# Side-chain replacements in a minibinder against a Ruminococcus DUF3168 protein

The binder covers a broad surface of a DUF3168 domain-containing protein from Ruminococcus, taking in the first helix, neighbouring strands and several loops. Aromatic side chains there lie among many acidic ones. The binder is a helical chain of 80 residues.

Target sequence: MSVLSKNLFTSIVGMFNEIIPAYFEDAAQDNEPIYCVINSPIRTGITDEDAELIAFYVDVYGNDKLFDNGEDIIDVCDNLRNRLNKSIIKALQLSGHLNFEKETPLQEAEFDINHRRQEWTARVFYYNKEGD

Starting binder sequence: SRREKYAGLSDEEILEARRERFRQEQVRKYERIVEEGLMSDEEAIQAVEDTIELSRDKEFYRELKEYVLRLLEEKRRRGQ

A model of the two together, with the target as the first chain:
């Protein structure tokens, strides 16, 4: 159901964007000291109560200016987790919540930038599943 | 190393190289999705369509959608 999936990820991107600049599968970065990209969503299951489980990545990038401002990418990632774990997703024709699963540092061999990947799930109920 | 390849580039040239690497990674991601069957055909098409709507790099993802459709057609022909 493309409209409801779009509504889901519009809301999720918005939730992260309240904390740091957030984009959906988008590499077009400016000189931002810190930002994140929501990547690779996939439905991993349906629960007994017909809730859909959707896994996705949040790739957090930080450049040298992040440290100049007295912040660490680890602290930023901790803040994302602390503020958004178990948060309610509010969007048109759905309800749900976010769960933080784990975080992995990633090596950026080609560029001098810090990169950490967070794994999240959304547990989502879609209203009116028979509608287009 | 790839750092040595990029030595001497301006900040804007480095940003463009990062964008191009990301685009190449997306192409390879969808090639694996189709070839390995990591999603149904409908799910793969829907994923790239949703990305056109949500991403700032819309022209790239429109071209990627056309490529994904061709990959799916080729896989179907091989599976017949």

All structures and outcomes here are computed rather than measured, and changes in binding reflect how a model judges each interface. Each design is built on the working design, the best so far, and its replacements are carried forward only if it does better.

## R to F at position 18 and T to M at position 51

Binder R18 hydrogen-bonds to target Y35 and lies against F111 and I113, while binder T51 rests on target F24 and E25. Bearing both replacements, the binder is predicted to bind much less strongly. No reliable pose emerges. Phenylalanine cannot make the hydrogen bond and methionine may be too long, but either could be responsible.

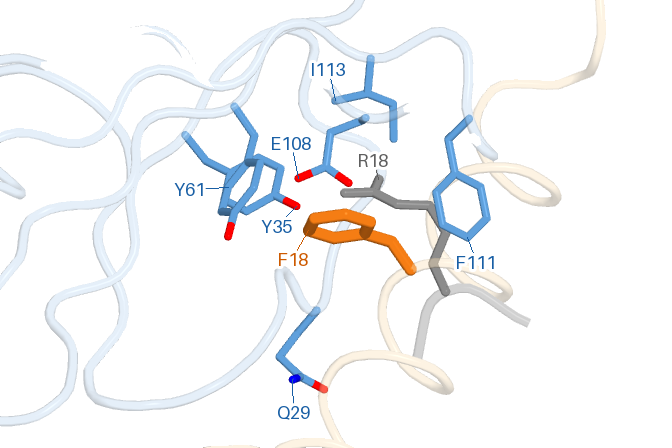
R to F at position 18 near target Y35, F111 and I113, with the old side chain gray, the new one orange and target residues blue. Here and below, any dashes link polar atoms that lie close in one sampled model; the description keeps to bonds found in a majority of the models.

## K to L at position 29 and D to S at position 50

Binder K29 forms a salt bridge with target E25 and a hydrogen bond to S40. Binder D50 only grazes target S2 and S5. One would expect this design to bind far more weakly than the working design. Its placement is uncertain. Leucine can make neither of the lysine's polar bonds, a plausible cause, though the serine may contribute.

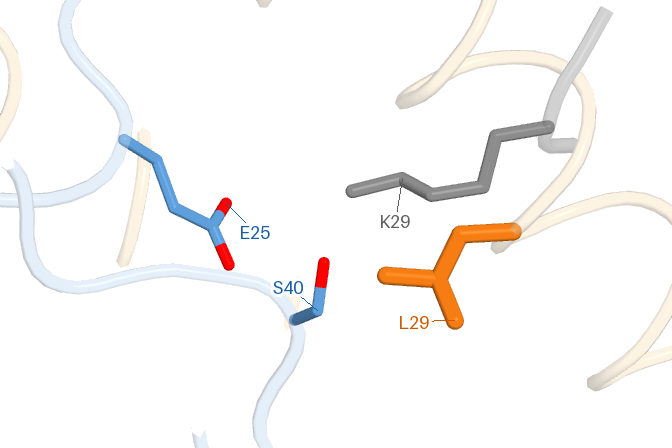
K to L at position 29, with target E25 and S40.

## K to H at position 29 and S to H at position 55

Binder K29 links target E25 and S40, and binder S55 sits in a loop at the edge of target F24, E25 and D26. In silico, affinity declines sharply, again without a dependable pose. Histidine is shorter than lysine and mostly uncharged, so it probably cannot hold E25. A ring at position 55 may also crowd the interface.

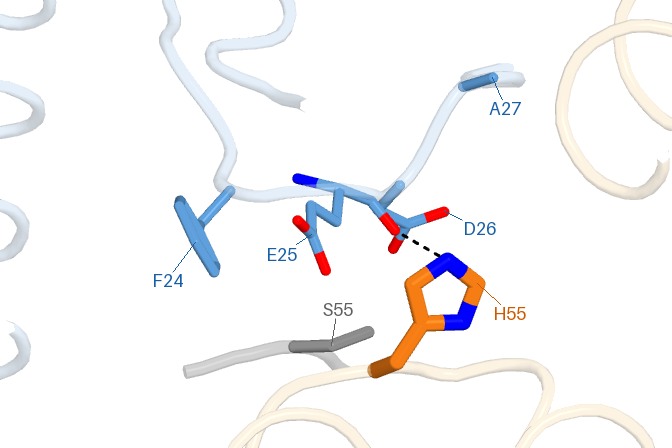
S to H at position 55, with target F24 through A27.

## I to F at position 14 and Q to R at position 46

Binder I14 lies against target F111, and binder Q46 brushes target S2. With the working design as the baseline, the pair lowers predicted affinity. F14 still meets F111, while R46 finds no lasting partner. Binder L15 loses target D30 and binder R18 loses target I113, so the larger ring may disturb its neighbours, although new contacts form elsewhere.

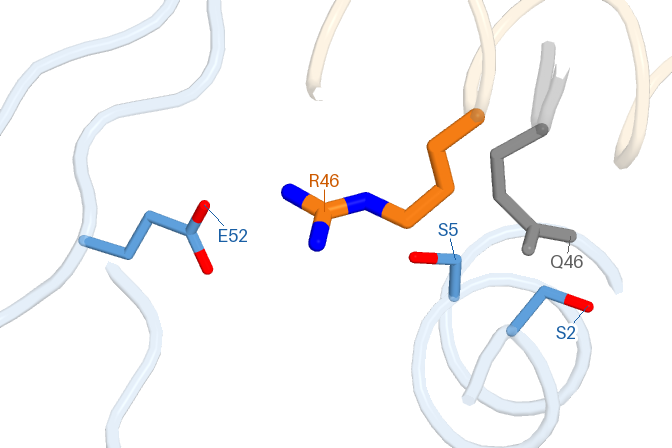
Q to R at position 46, with target S2, S5 and E52.

## T to A at position 51

Binder T51 sits against target F24 and E25. Bearing alanine here, the binder is predicted to bind more strongly, and this becomes the working design. A51 touches only E25, while binder Y30, M39 and E43 gain contacts with target E25, P41 and T44, respectively. A smaller side chain probably lets the helix settle better, which would also fit the earlier result with methionine.

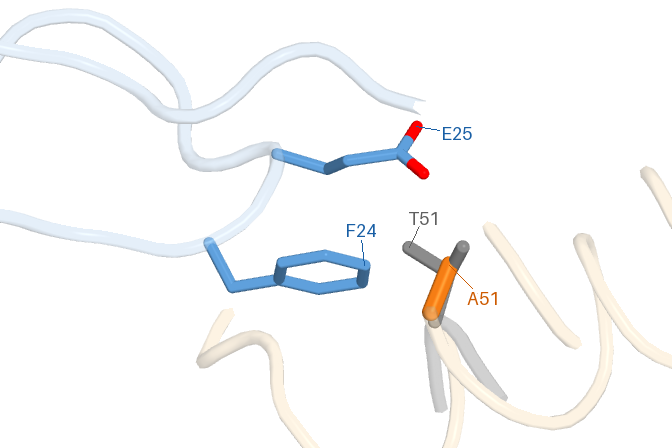
T to A at position 51, with target F24 and E25.

## Q to L at position 46 and A to Q at position 47

Binder Q46 now hydrogen-bonds to the backbone of target S2, and binder A47 rests on target P41. One would expect this design to bind more tightly, so both replacements are kept. L46 has no stable target contact, but Q47 hydrogen-bonds to target S40 and the backbone of P41. Binder K29 and R32 also reach target I42. The new amide bonds offer a likely explanation, though the replacements are not separated.

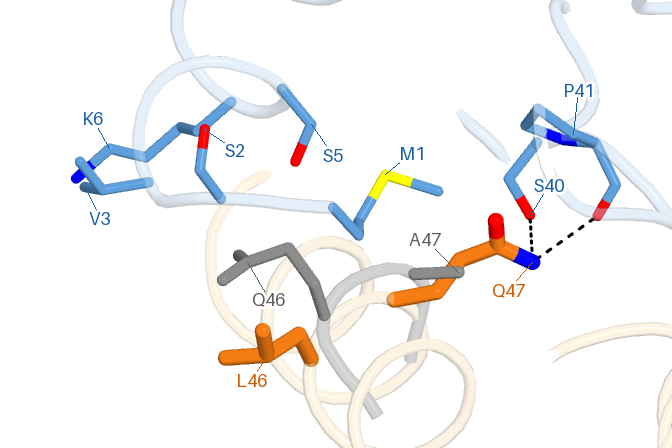
Q to L at position 46 and A to Q at position 47, with target S2, S40 and P41.

## L to N at position 38 and R to E at position 56

Binder L38 lies on target I42 and R43 and makes a backbone hydrogen bond with T44. Binder R56 touches target Y23 and Q29 and forms salt bridges with D26 and D30. Computed affinity falls far below that of the working design. N38 retains only R43. E56 keeps a backbone bond to D26 but puts a negative charge beside it. Both repulsion and lost packing probably matter.

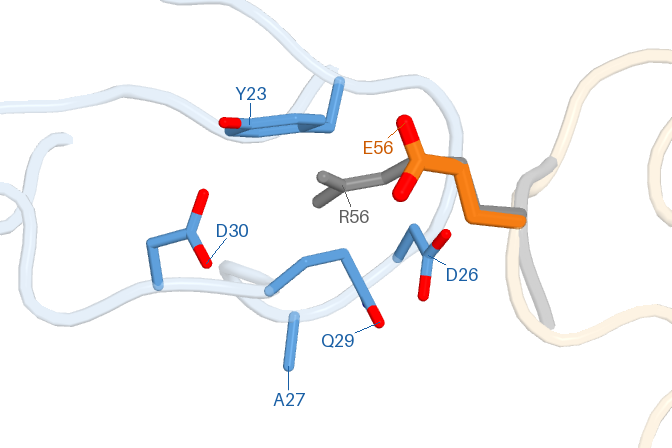
R to E at position 56, with target Y23, D26, Q29 and D30.

## Q to L at position 47 and D to H at position 57

Binder Q47 hydrogen-bonds to target S40 and P41, while binder D57 hardly meets target D26. Together, the replacements greatly lower predicted affinity. H57 gains a hydrogen bond to D26, but L47 merely skims P41. Losing the amide's bonds is the likelier cause, although the histidine cannot be ruled out.

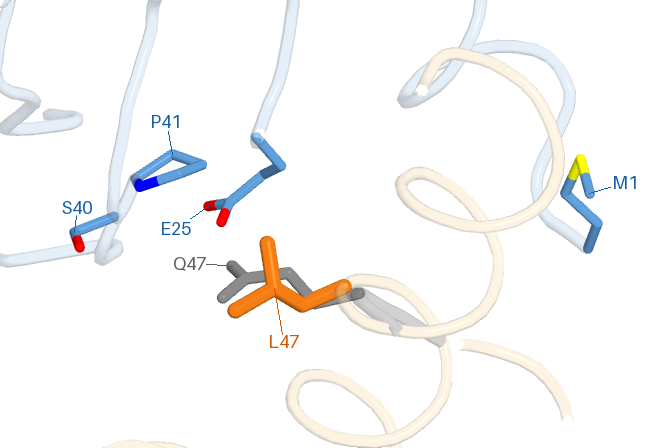
Q to L at position 47, with target S40 and P41.

## L to M at position 15

Binder L15 rests against target D30. With methionine, the binder is predicted to bind much less strongly. M15 touches both Q29 and D30, and binder R3 loses its salt bridge with target D112. These contacts do not readily explain so large a drop.

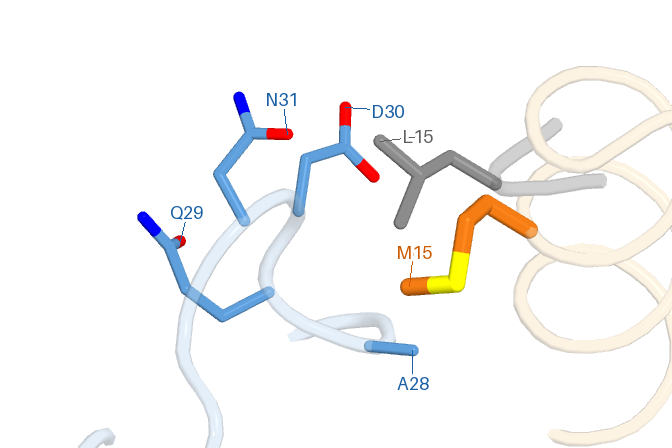
L to M at position 15, with target A28 through N31.

## S to T at position 40 and L to Q at position 46

Neither binder S40 nor binder L46 has a steady target partner. One would expect this design to bind about as tightly as the working design, which stays in place. T40 remains off the interface, and Q46 just reaches target S5. Restoring glutamine costs little, suggesting that Q47 supplied the earlier gain. The bridge from binder R3 to target D112 disappears here too, so it seems dispensable.

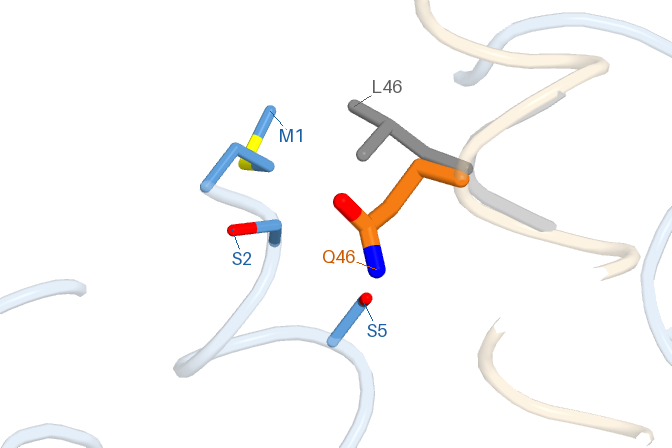
L to Q at position 46, with target M1, S2 and S5.

## E to K at position 53 and S to H at position 55

Binder E53 forms a salt bridge with target K6, and binder S55 lightly touches target F24, E25 and D26. In silico, affinity declines steeply, and the binder has no trustworthy placement. Lysine would face another positive charge at K6. However, both designs containing H55 lack a clear pose, so the charge reversal may not be the cause.

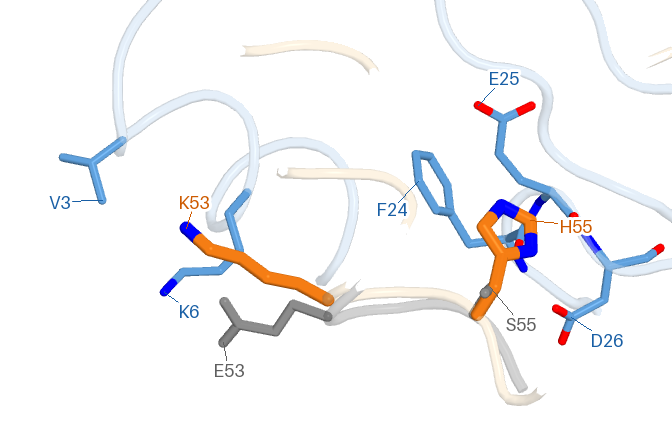
E to K at position 53 and S to H at position 55, laid onto the earlier design's pose, with target K6, F24, E25 and D26.

## R to K at position 21 and S to V at position 55

Binder R21 lies on target F111, while binder S55 borders target F24 through D26. The pair keeps predicted affinity near baseline and is not carried forward. K21 only brushes E110 and F111, whereas V55 packs against F24. Both replacements may be tolerated, or a loss at one may offset a gain at the other.

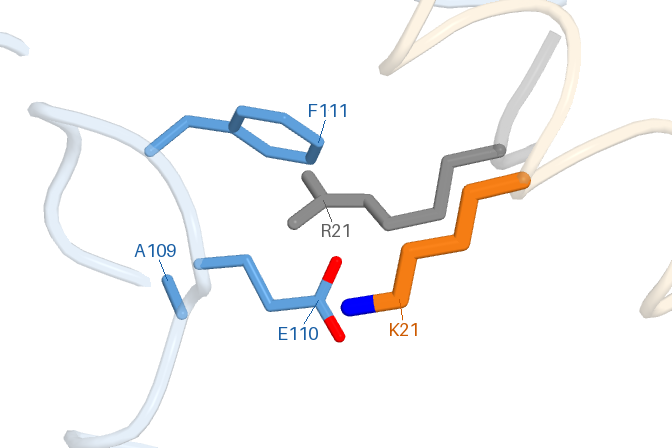
R to K at position 21, with target A109, E110 and F111.

## Y to A at position 30 and L to Q at position 54

Binder Y30 has slight contact with target E25 and S40, and binder L54 packs against target K6 and F24. Bearing both replacements, the binder is predicted to bind far less strongly. A30 leaves the interface, and Q54 keeps only F24. An amide probably suits this nonpolar patch poorly, though removing the tyrosine could also loosen the binder's fold.

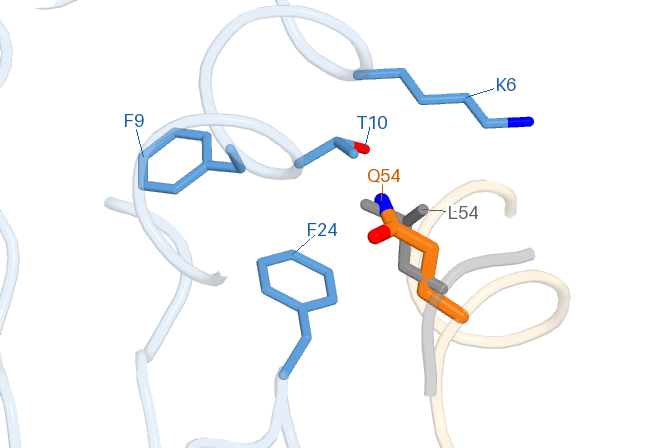
L to Q at position 54, with target K6, F9, T10 and F24.

## L to I at position 38 and R to Q at position 56

Binder L38 holds target I42, R43 and T44, and binder R56 pairs with target D26 and D30. One would expect this design to bind much more weakly. I38 keeps only R43, as asparagine did, so leucine's shape may matter. Q56 still touches D26 but forms no salt bridge. Avoiding a negative charge at position 56 is apparently not enough to rescue a design altered at both sites.

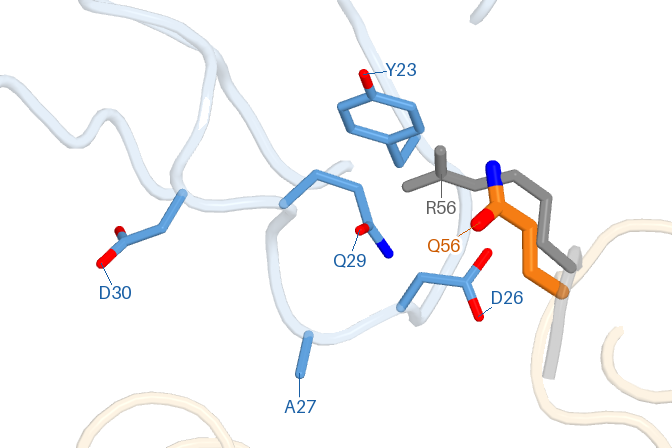
R to Q at position 56, with target Y23, D26, Q29 and D30.

## L to F at position 54

Binder L54 sits against target K6 and F24. Computed affinity drops sharply with this replacement. F54 touches the same two residues, but binder L38 loses its backbone bond to target T44. The ring may be too bulky and shift the binder. Taken with the glutamine result, this suggests that the site selects for shape as well as nonpolar character.

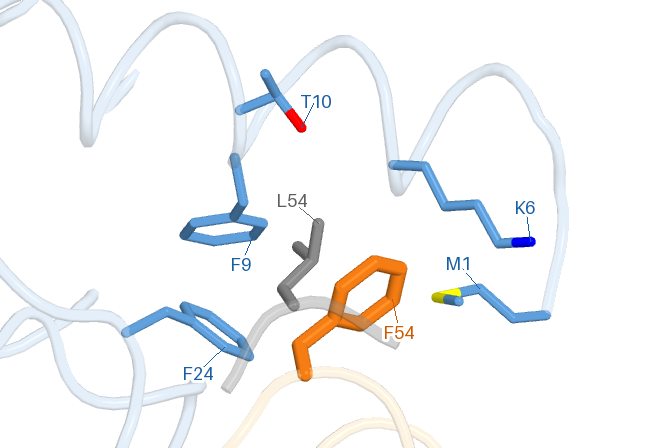
L to F at position 54, with target K6, F9 and F24.

## M to W at position 39 and R to Y at position 56

Binder M39 spans target I42, R43 and T44, while binder R56 contacts target Y23, D26, Q29 and D30. Against the working design, the pair lowers predicted affinity substantially. W39 retains only I42. Y56 preserves the arginine's packing and backbone bond but no salt bridge. Every replacement of R56 loses that charge pairing, yet each comes with a change at position 38 or 39, so their effects remain entangled.

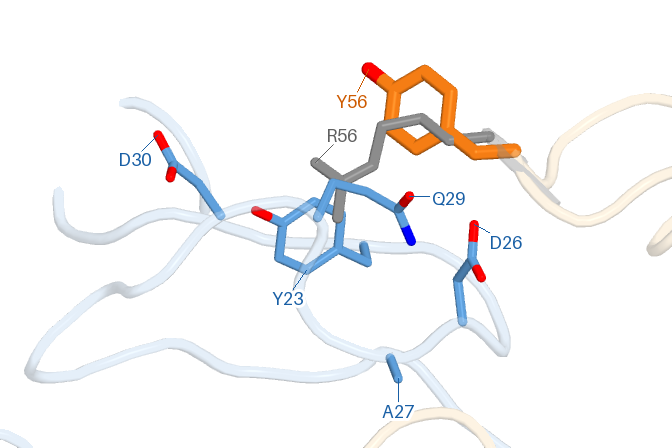
R to Y at position 56, with target Y23, D26, Q29 and D30.

## S to P at position 55

Binder S55 makes only glancing contact with target F24, E25 and D26. With proline, the binder is predicted to bind much less strongly, even though P55 packs against F24 and D26. Valine reached F24 in a design with no such penalty, so proline's rigid backbone and missing amide hydrogen may strain the loop carrying binder R56.

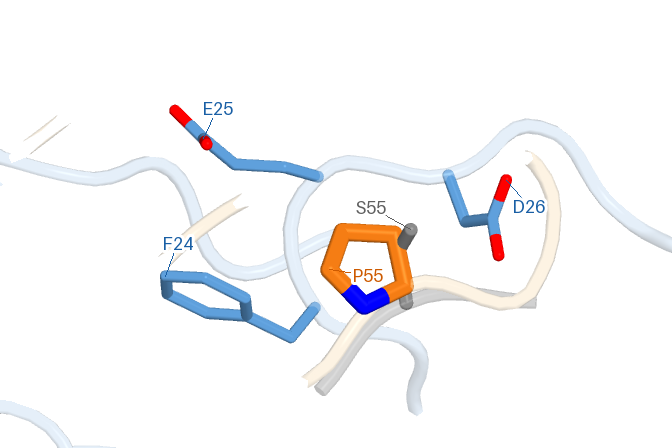
S to P at position 55, with target F24, E25 and D26.

## D to V at position 50 and L to I at position 72

Binder D50 hydrogen-bonds to target S5 and lies against K6, while binder L72 is away from the interface. One would expect this design to bind more tightly, and both replacements are kept. V50 packs against target S5, K6 and F24, and binder Q47 and L54 gain target M1 and F9, respectively. Valine probably suits this partly nonpolar patch better than a carboxylate does. I72 makes no steady target contact, but an indirect effect remains possible.

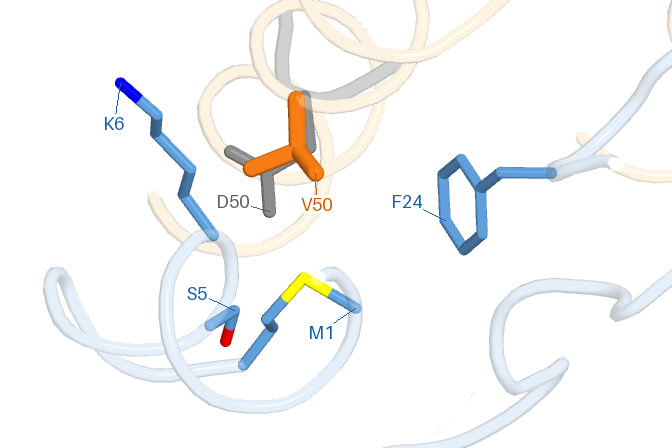
D to V at position 50, with target M1, S5, K6 and F24.

## The resulting design and what the target favors

The best design overall carries L46, Q47, V50, A51 and I72. Its modelled interface is confident, and its predicted binding is far stronger than that of the starting binder.

Final binder sequence: SRREKYAGLSDEEILEARRERFRQEQVRKYERIVEEGLMSDEEAILQVEVAIELSRDKEFYRELKEYVLRLIEEKRRRGQ

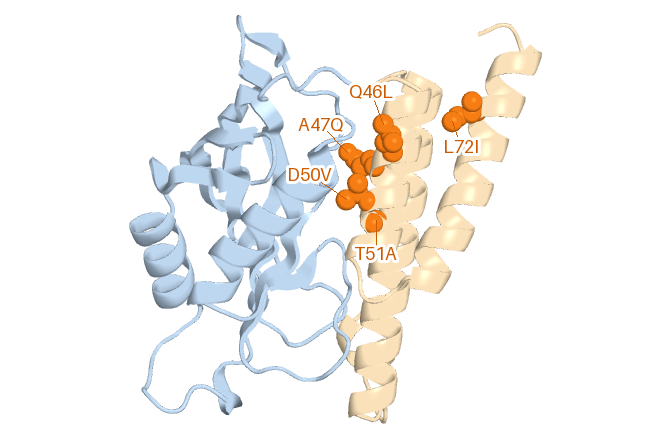
The final complex, with the target pale blue, the binder pale orange and side chains that differ from the start as orange spheres.

Around target F24, the predictions favor closely fitted nonpolar side chains: alanine at binder position 51, leucine at 54 and probably valine at 50. Target S40 and P41 appear to want an amide at binder position 47, while target I42 through T44 suit binder L38 and M39.

They also favor keeping complementary charges, with binder K29 against target E25, binder R56 against target D26 and binder E53 against target K6. Binder R18 bonds to target Y35 and helps cover F111. Support for these residues comes from paired replacements, so their individual importance is less certain.

The clearest things to avoid are phenylalanine at binder position 54, proline at 55 and methionine at 15, each of which alone causes a large predicted loss. Histidine at 55 and an acid at 56 are also suspect. Binder positions 40 and 46 look more forgiving of modest changes.